Mutational analysis of a nanobody against an integrase DNA-binding domain

The target was an integrase arm-type DNA-binding domain-containing protein from Rhodobacterales.

Target sequence: MPSLRLTRKSVDALPLTTAGQEFYRDDILRGFGVRVGTRSKVFFAEGQVDRQTKRVSIGRADVIAVDVARKRALGLLSAMAAGRDPSADRRALRS

Starting nanobody (numbered sequentially along the chain): QVQLVESGGGLVQAGGSLRLSCGASGTISSIIPMGWYRQASGKQRELVASIFSSGRANYADSVKGRFTISRDNAKNTVYLQMNSLKPEDTAVYYCKAHIIISDDVYPYWGQGTQVTVSS

Predicted structure:
Amino acid sequence: MPSLRLTRKSVDALPLTTAGQEFYRDDILRGFGVRVGTRSKVFFAEGQVDRQTKRVSIGRADVIAVDVARKRALGLLSAMAAGRDPSADRRALRS
Amino acid sequence: QVQLVESGGGLVQAGGSLRLSCGASGTISSIIPMGWYRQASGKQRELVASIFSSGRANYADSVKGRFTISRDNAKNTVYLQMNSLKPEDTAVYYCKAHIIISDDVYPYWGQGTQVTVSS
Repeated sequence: MPSLRLTRKSVDALPLTTAGQEFYRDDILRGFGVRVGTRSKVFFAEGQVDRQTKRVSIGRADVIAVDVARKRALGLLSAMAAGRDPSADRRALRS
Repeated sequence: QVQLVESGGGLVQAGGSLRLSCGASGTISSIIPMGWYRQASGKQRELVASIFSSGRANYADSVKGRFTISRDNAKNTVYLQMNSLKPEDTAVYYCKAHIIISDDVYPYWGQGTQVTVSS
């Protein structure tokens, strides 16, 4: 999984895929990254909850600024480090 | 300075095979995807195959099952094995790469190599 500093410029320059998804990690905040598909780029936070890796989507790169996404990722990573599973909380809220 | 150099093009009979190579040189942090595009005379350039650093390969429908893309990350080189060649595969084949340099991403193109498939 390639790493680079995620900025508006670098995220905009990441090539879309023709099929499937490619993942890129932020050099600034460990666990923050962007998932690039055929039509969109989505920021995520990836951490461990009870020794299980969890990846939680934050928002589309064309909707949320990278710096805002990074701050949200920090909150999600902190919650996971404290043993909470933010993906379960988000699913409950949406239902 | 980054350069992409293609090799392996030429003239081949229909049903034959060719292997294209594209090497990247210069000071590079990382190469994300590498791939091949082709342009037949009077037509627009089209994607043939691409391969990401993850090893995920993608192919145009017209070449699936006949062409195989691979990469050697240690040599910064991508290969295109072209089997069961048809006259319709005649084109200039271009290497393209997206490369991370100093935390920015830049596209690079090679100069192109001619592939001619005679009937």

All structures and binding effects described here were predicted by computation, and none was measured.

Variant 1. H98Y, in CDR3 of the nanobody, left predicted binding essentially unchanged. Neither the starting design nor the variant could be placed reliably on the target, so the exchange of an imidazole for a larger phenol ring could not be interpreted through contacts. The starting design remained the template, meaning the best design so far and the basis for the next mutation.

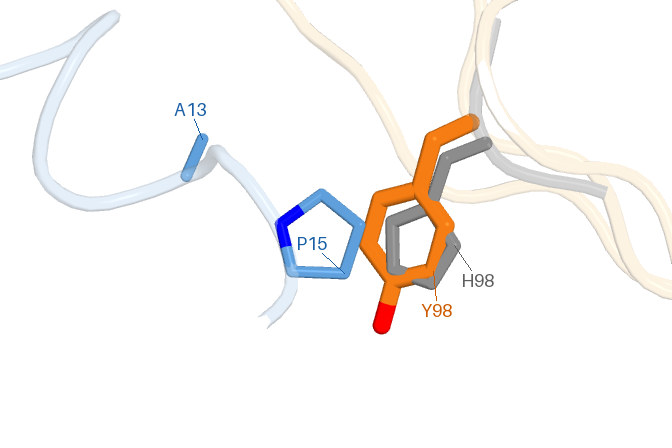
H98Y near target A13 and P15, with the old side chain in gray, the new one in orange and target residues in blue. In every panel, a dashed line is a polar contact in that particular model; the text counts only contacts that most of the models share.

Variant 2. With S54Y in CDR2, predicted binding was reduced. A small hydroxyl side chain gave way to a bulky aromatic one, but the binding geometry was uncertain with both, and no contact could be blamed. Serine was kept.

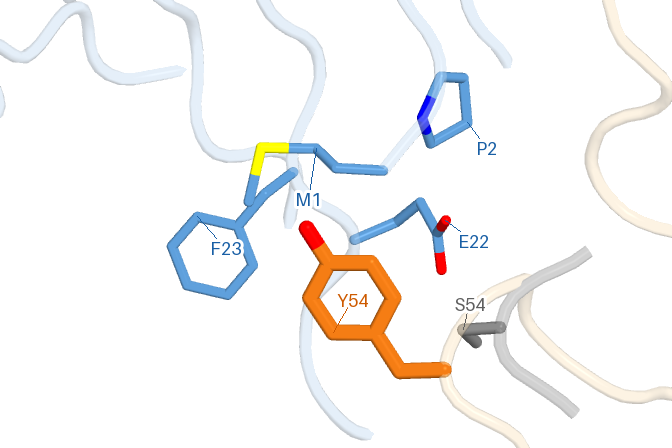
S54Y with target M1, P2, E22 and F23.

Variant 3. The CDR3 mutation I100F reduced predicted binding. It preserved hydrophobicity while replacing a branched aliphatic group with a larger, flat ring. Again the models gave no dependable complex from which to explain the result, and the template was not changed.

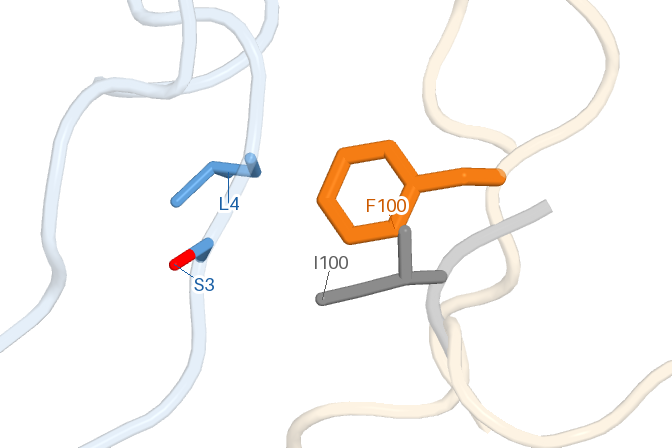
I100F beside target S3 and L4.

Variant 4. D103G, in CDR3, improved predicted binding. Whereas the aspartate-containing template had no well-defined position on the target, the variant did, and the backbone of G103 formed a hydrogen bond with the backbone of target R5, a loop residue. Glycine has no side chain and can adopt conformations that are difficult for other residues, which may have let the two main chains approach closely. D103G was carried forward in the new template.

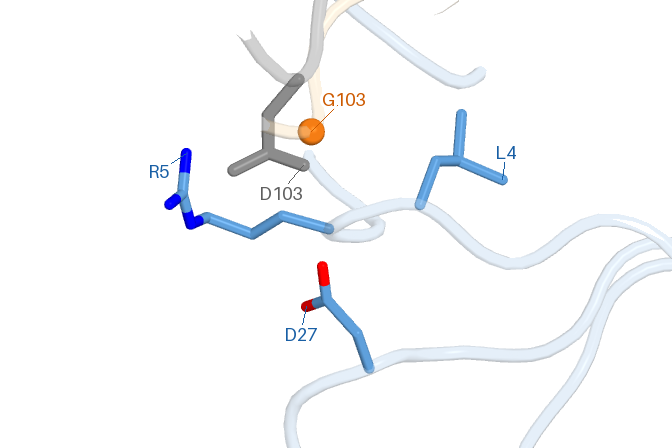
D103G with target L4, R5 and D27.

Variant 5. Predicted binding was reduced by R56Y in CDR2. In the template, R56 lay against target G20 and formed a salt bridge with E22, on a target strand. With tyrosine, the complex could no longer be modelled with confidence. A neutral ring cannot supply the positive charge that pairs with E22, and this probably accounted for the loss. Arginine was retained.

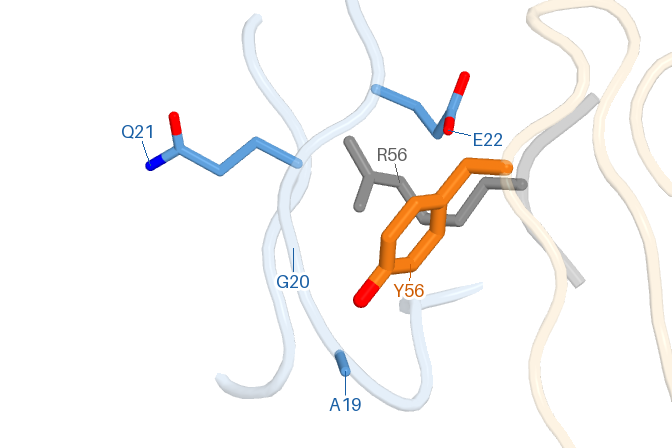
R56Y with target A19, G20, Q21 and E22.

Variant 6. V105A, in CDR3, greatly reduced predicted binding. V105 had rested against A13 in a target helix, and the alanine variant had no reliable binding geometry. Because the target side chain here is only a methyl group, the nanobody may need the extra bulk of valine to close the gap and bury nonpolar surface. The mutation was discarded.

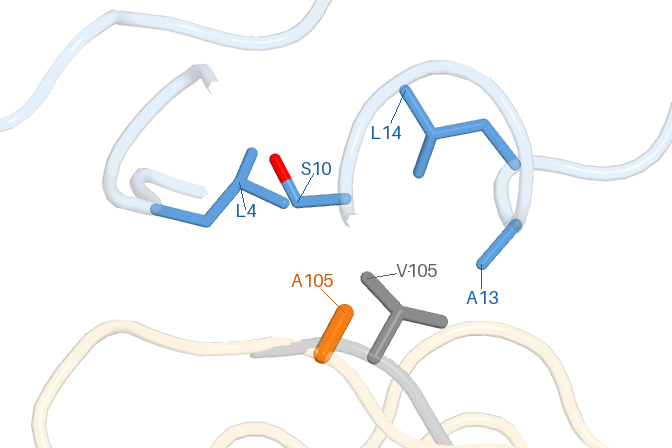
V105A with target L4, S10, A13 and L14.

Variant 7. The CDR2 mutation S54N reduced predicted binding. The template's S54 was hydrogen-bonded to target E22, whereas the placement of the asparagine variant was uncertain. Asparagine can also donate hydrogen bonds, so polarity alone was evidently insufficient. Together with S54Y, this suggested that the position suited a short donor and accommodated larger ones poorly. S54 stayed in the template.

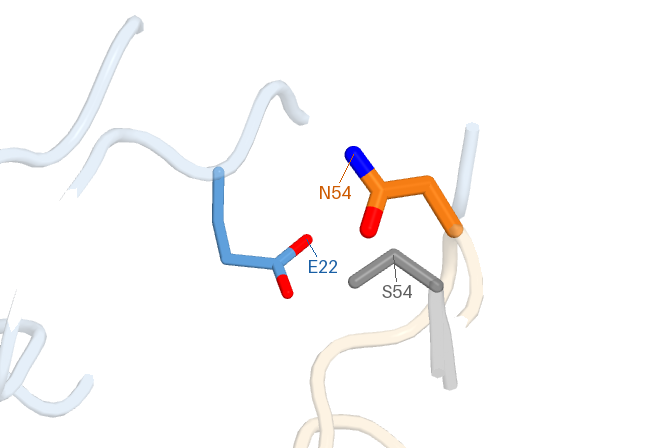
S54N beside target E22.

Variant 8. After I32T in CDR1, predicted binding was about the same. I32 had contacted Y24 on a target strand, and threonine kept that contact while also touching target P2. Elsewhere, nanobody F52 lost its contact with target P15. Threonine is smaller and more polar than isoleucine but shares its β-branching, which may have been enough to maintain the fit against the tyrosine. The template kept isoleucine.

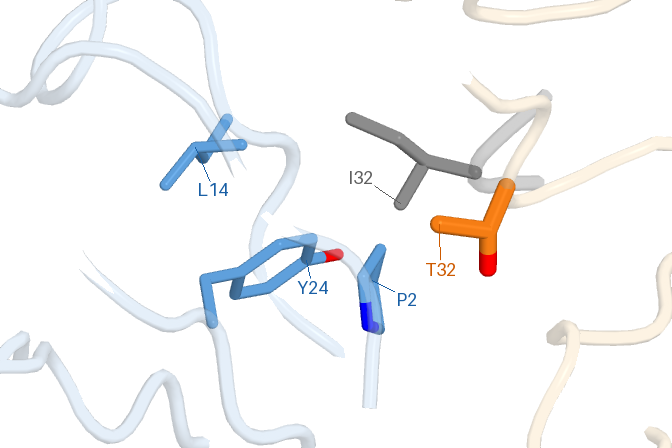
I32T with target P2, L14 and Y24.

Variant 9. N58E, in CDR2, improved predicted binding. N58 had touched and hydrogen-bonded to T18 in a target loop. Glutamate preserved those interactions, extended its contact to T17, and formed hydrogen bonds with the backbone of T18 and A19. Its longer side chain ends in a carboxylate, a good acceptor for backbone NH groups and threonine hydroxyls, which plausibly suited this loop. In addition, nanobody I32 gained contact with target P2, and F52 lost contact with target P15. N58E joined D103G in the template.

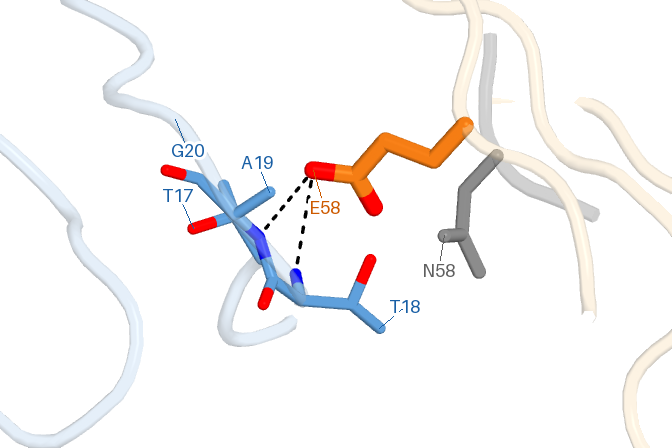
N58E with target T17, T18, A19 and G20.

Variant 10. With P33N in CDR1, predicted binding was greatly improved. P33 had been seated against target P15, whereas asparagine only grazed it, so the new side chain's own contacts did not explain the gain. Other nanobody contacts shifted: I32 gained target P15 and lost P2, while R56 gained target T17 and F52 lost it. Removing the proline ring may have relaxed the backbone and allowed the surrounding residues to settle more favorably. P33N was added to the template.

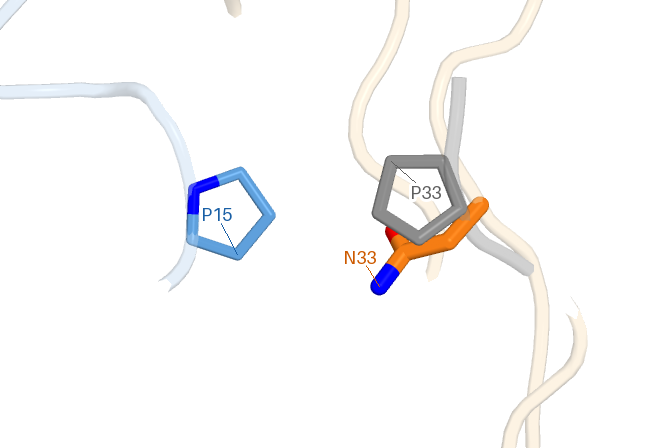
P33N beside target P15.

Variant 11. S30R, in CDR1, left predicted binding effectively unchanged. Serine had made no persistent contact with the target, and the longer arginine reached P2 at the target's N-terminus. Proline offers no charged partner for arginine, and a contact with a probably mobile chain end may contribute little. The mutation was not carried forward.

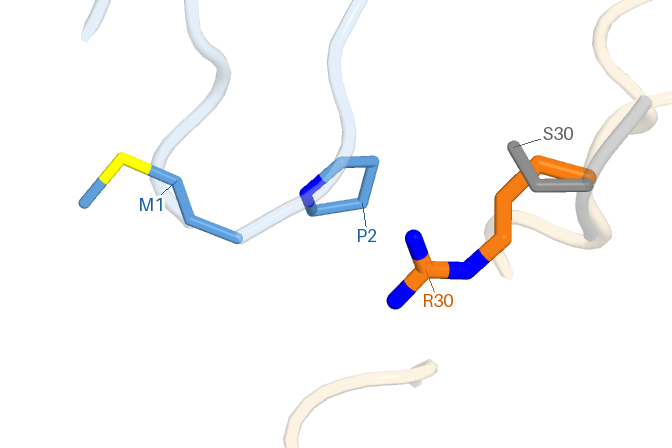
S30R with target M1 and P2.

Variant 12. Predicted binding was greatly reduced by F52I in CDR2. F52 had lain against target E22, and with isoleucine the nanobody could not be positioned reliably. Both residues are hydrophobic, so the size or flat shape of the ring probably mattered. It may have covered the aliphatic part of E22 while S54 and R56 engaged the carboxylate. Phenylalanine was retained.

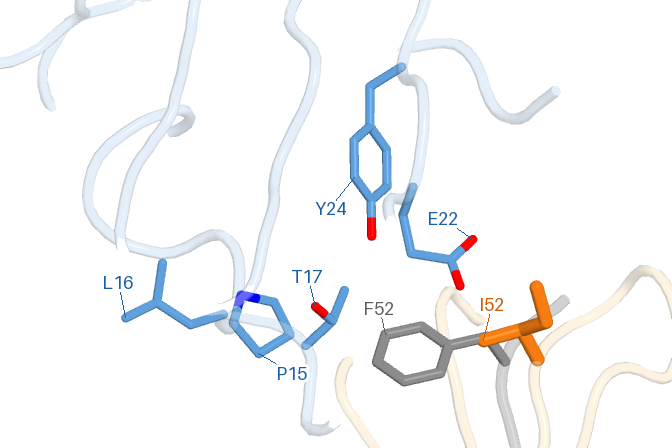
F52I with target P15, L16, T17, E22 and Y24.

Variant 13. E58N, which restored the original CDR2 residue, greatly reduced predicted binding. Asparagine still touched and hydrogen-bonded to target T18, and it bonded to the A19 backbone, but it lacked the glutamate's contact with T17 and its bond to the T18 backbone. Nanobody R56 also lost target T17, while F52 gained P15 and T17. The result agreed with variant 9 and suggested that the reach or charge of glutamate, or both, still mattered after P33N. E58 was kept.

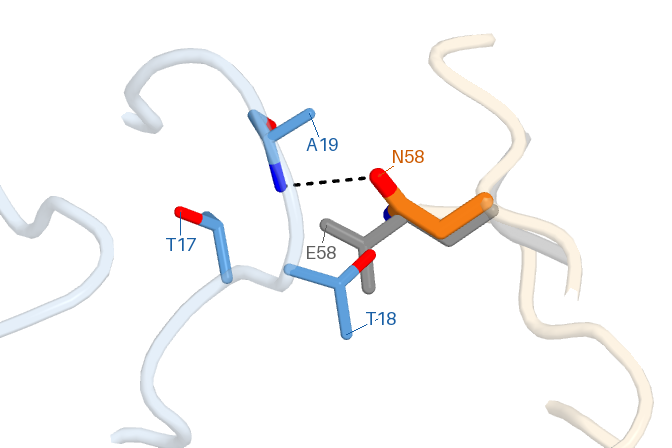
E58N with target T17, T18 and A19.

Variant 14. E58Q, at the same CDR2 position, reduced predicted binding. Glutamine has the length of glutamate and reproduced its contacts and hydrogen bonds at target T17 and T18. Nanobody R56 lost T17 and shifted its hydrogen bond from the target backbone at A19 to that at Q21. F52 gained contact with target T17, and S102 gained a hydrogen bond, involving backbone, with target R5. Since the direct contacts of residue 58 were preserved, the likely cause was a neutral amide forming weaker hydrogen bonds than a carboxylate, although the rearrangement may have contributed. The template was unchanged.

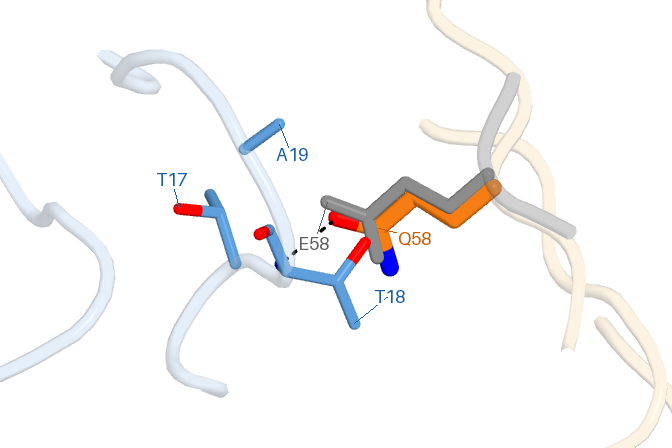
E58Q with target T17, T18 and A19.

Variant 15. With E58D in CDR2, predicted binding was reduced. Aspartate kept the negative charge, the contact with target T18 and the hydrogen bonds to that residue, including its backbone. Being shorter, it no longer reached T17, which nanobody F52 now touched. The series suggested that charge and length both contributed: glutamine and aspartate each lacked one of these properties, while asparagine lacked both and caused the largest predicted loss. Glutamate remained in the template.

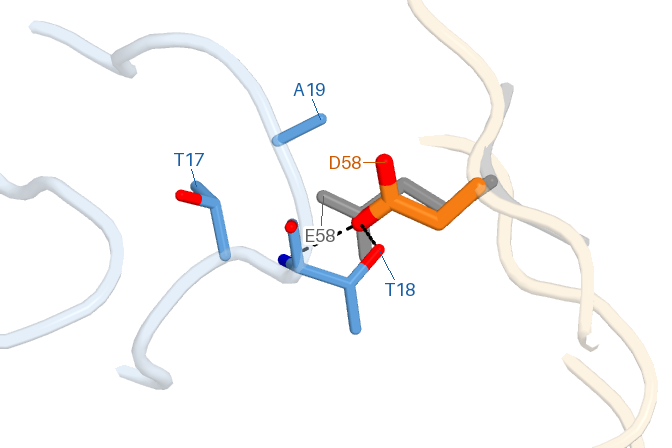
E58D with target T17, T18 and A19.

Variant 16. Y106S, in CDR3, reduced predicted binding. Y106 had only brushed K9 in a target helix, and serine made no lasting contact with the target. The loss of so marginal an interaction did not readily explain the outcome. The aromatic ring may also have supported the conformation of CDR3, next to V105. Tyrosine was kept.

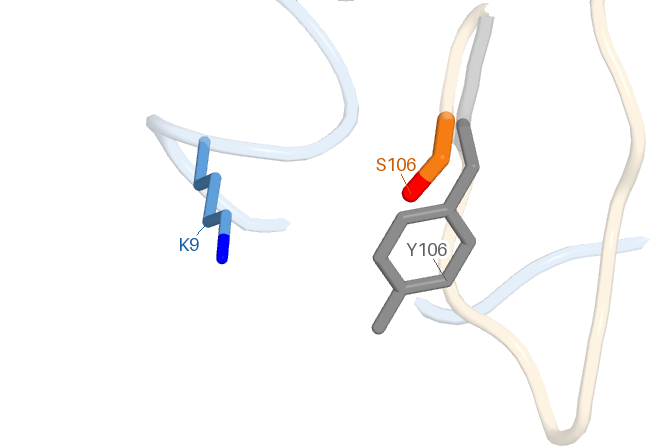
Y106S beside target K9.

Variant 17. The CDR2 mutation S54P greatly reduced predicted binding. The serine's hydrogen bond to target E22 disappeared, and proline made no consistent contact in its place. Nanobody R56 and E58 both lost target T17, while F52 gained P15 and T17, and V105 gained target L14. Proline has neither a hydroxyl nor a backbone NH to donate, and its rigid ring may also have distorted CDR2. As with tyrosine and asparagine, the result was consistent with a need for a small donor here. The mutation was discarded.

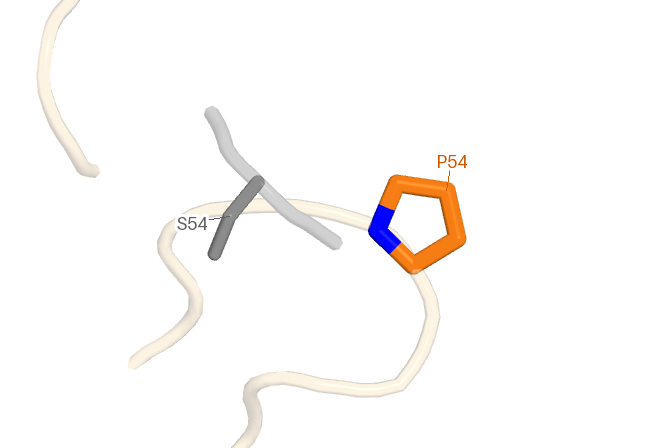
S54P, with the old binder laid onto the new pose and no target residue close enough to be drawn.

The best design overall was variant 10, which combined P33N, N58E and D103G. Its predicted binding was greatly improved over that of the starting design, and its interface was modelled with confidence.

Final nanobody: QVQLVESGGGLVQAGGSLRLSCGASGTISSIINMGWYRQASGKQRELVASIFSSGRAEYADSVKGRFTISRDNAKNTVYLQMNSLKPEDTAVYYCKAHIIISGDVYPYWGQGTQVTVSS

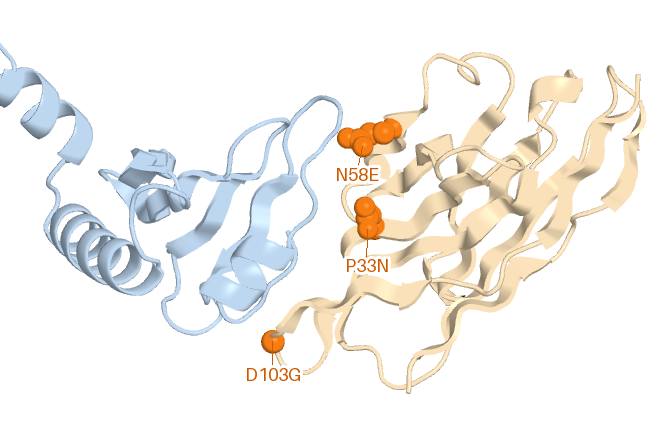
The whole final complex, with the target in pale blue, the nanobody in pale orange and the side chains that differ from the start as orange spheres.

The predictions favored a binder whose CDR2 engaged target E22 and the preceding loop from T17 to G20. E22 was best served by an aromatic ring at nanobody position 52, a small hydrogen-bond donor at 54 and a positively charged side chain at 56, where arginine also contacted target T17 and G20 and bonded to the A19 backbone. Target T17 and T18 were best matched at position 58 by glutamate, which combined reach with negative charge.

In CDR3, the predictions favored glycine at 103, for backbone pairing with target R5, and the nonpolar bulk of valine at 105, against target A13. Nanobody I100 lay against target L4 and H98 against P15, and Y106 was worth keeping despite its marginal contact. In CDR1, I32 covered target P15 and Y24, with threonine tolerated when tested before P33N. Asparagine was preferred to proline at 33, probably for an indirect reason.

The predictions argued against a smaller aliphatic residue at 52, larger side chains or proline at 54, an uncharged aromatic at 56, and a shorter or neutral residue at 58. They also disfavored phenylalanine at 100, tested only in the poorly defined starting complex, and smaller side chains at 105 and 106. Extending position 30 to reach the target's N-terminus brought no predicted benefit.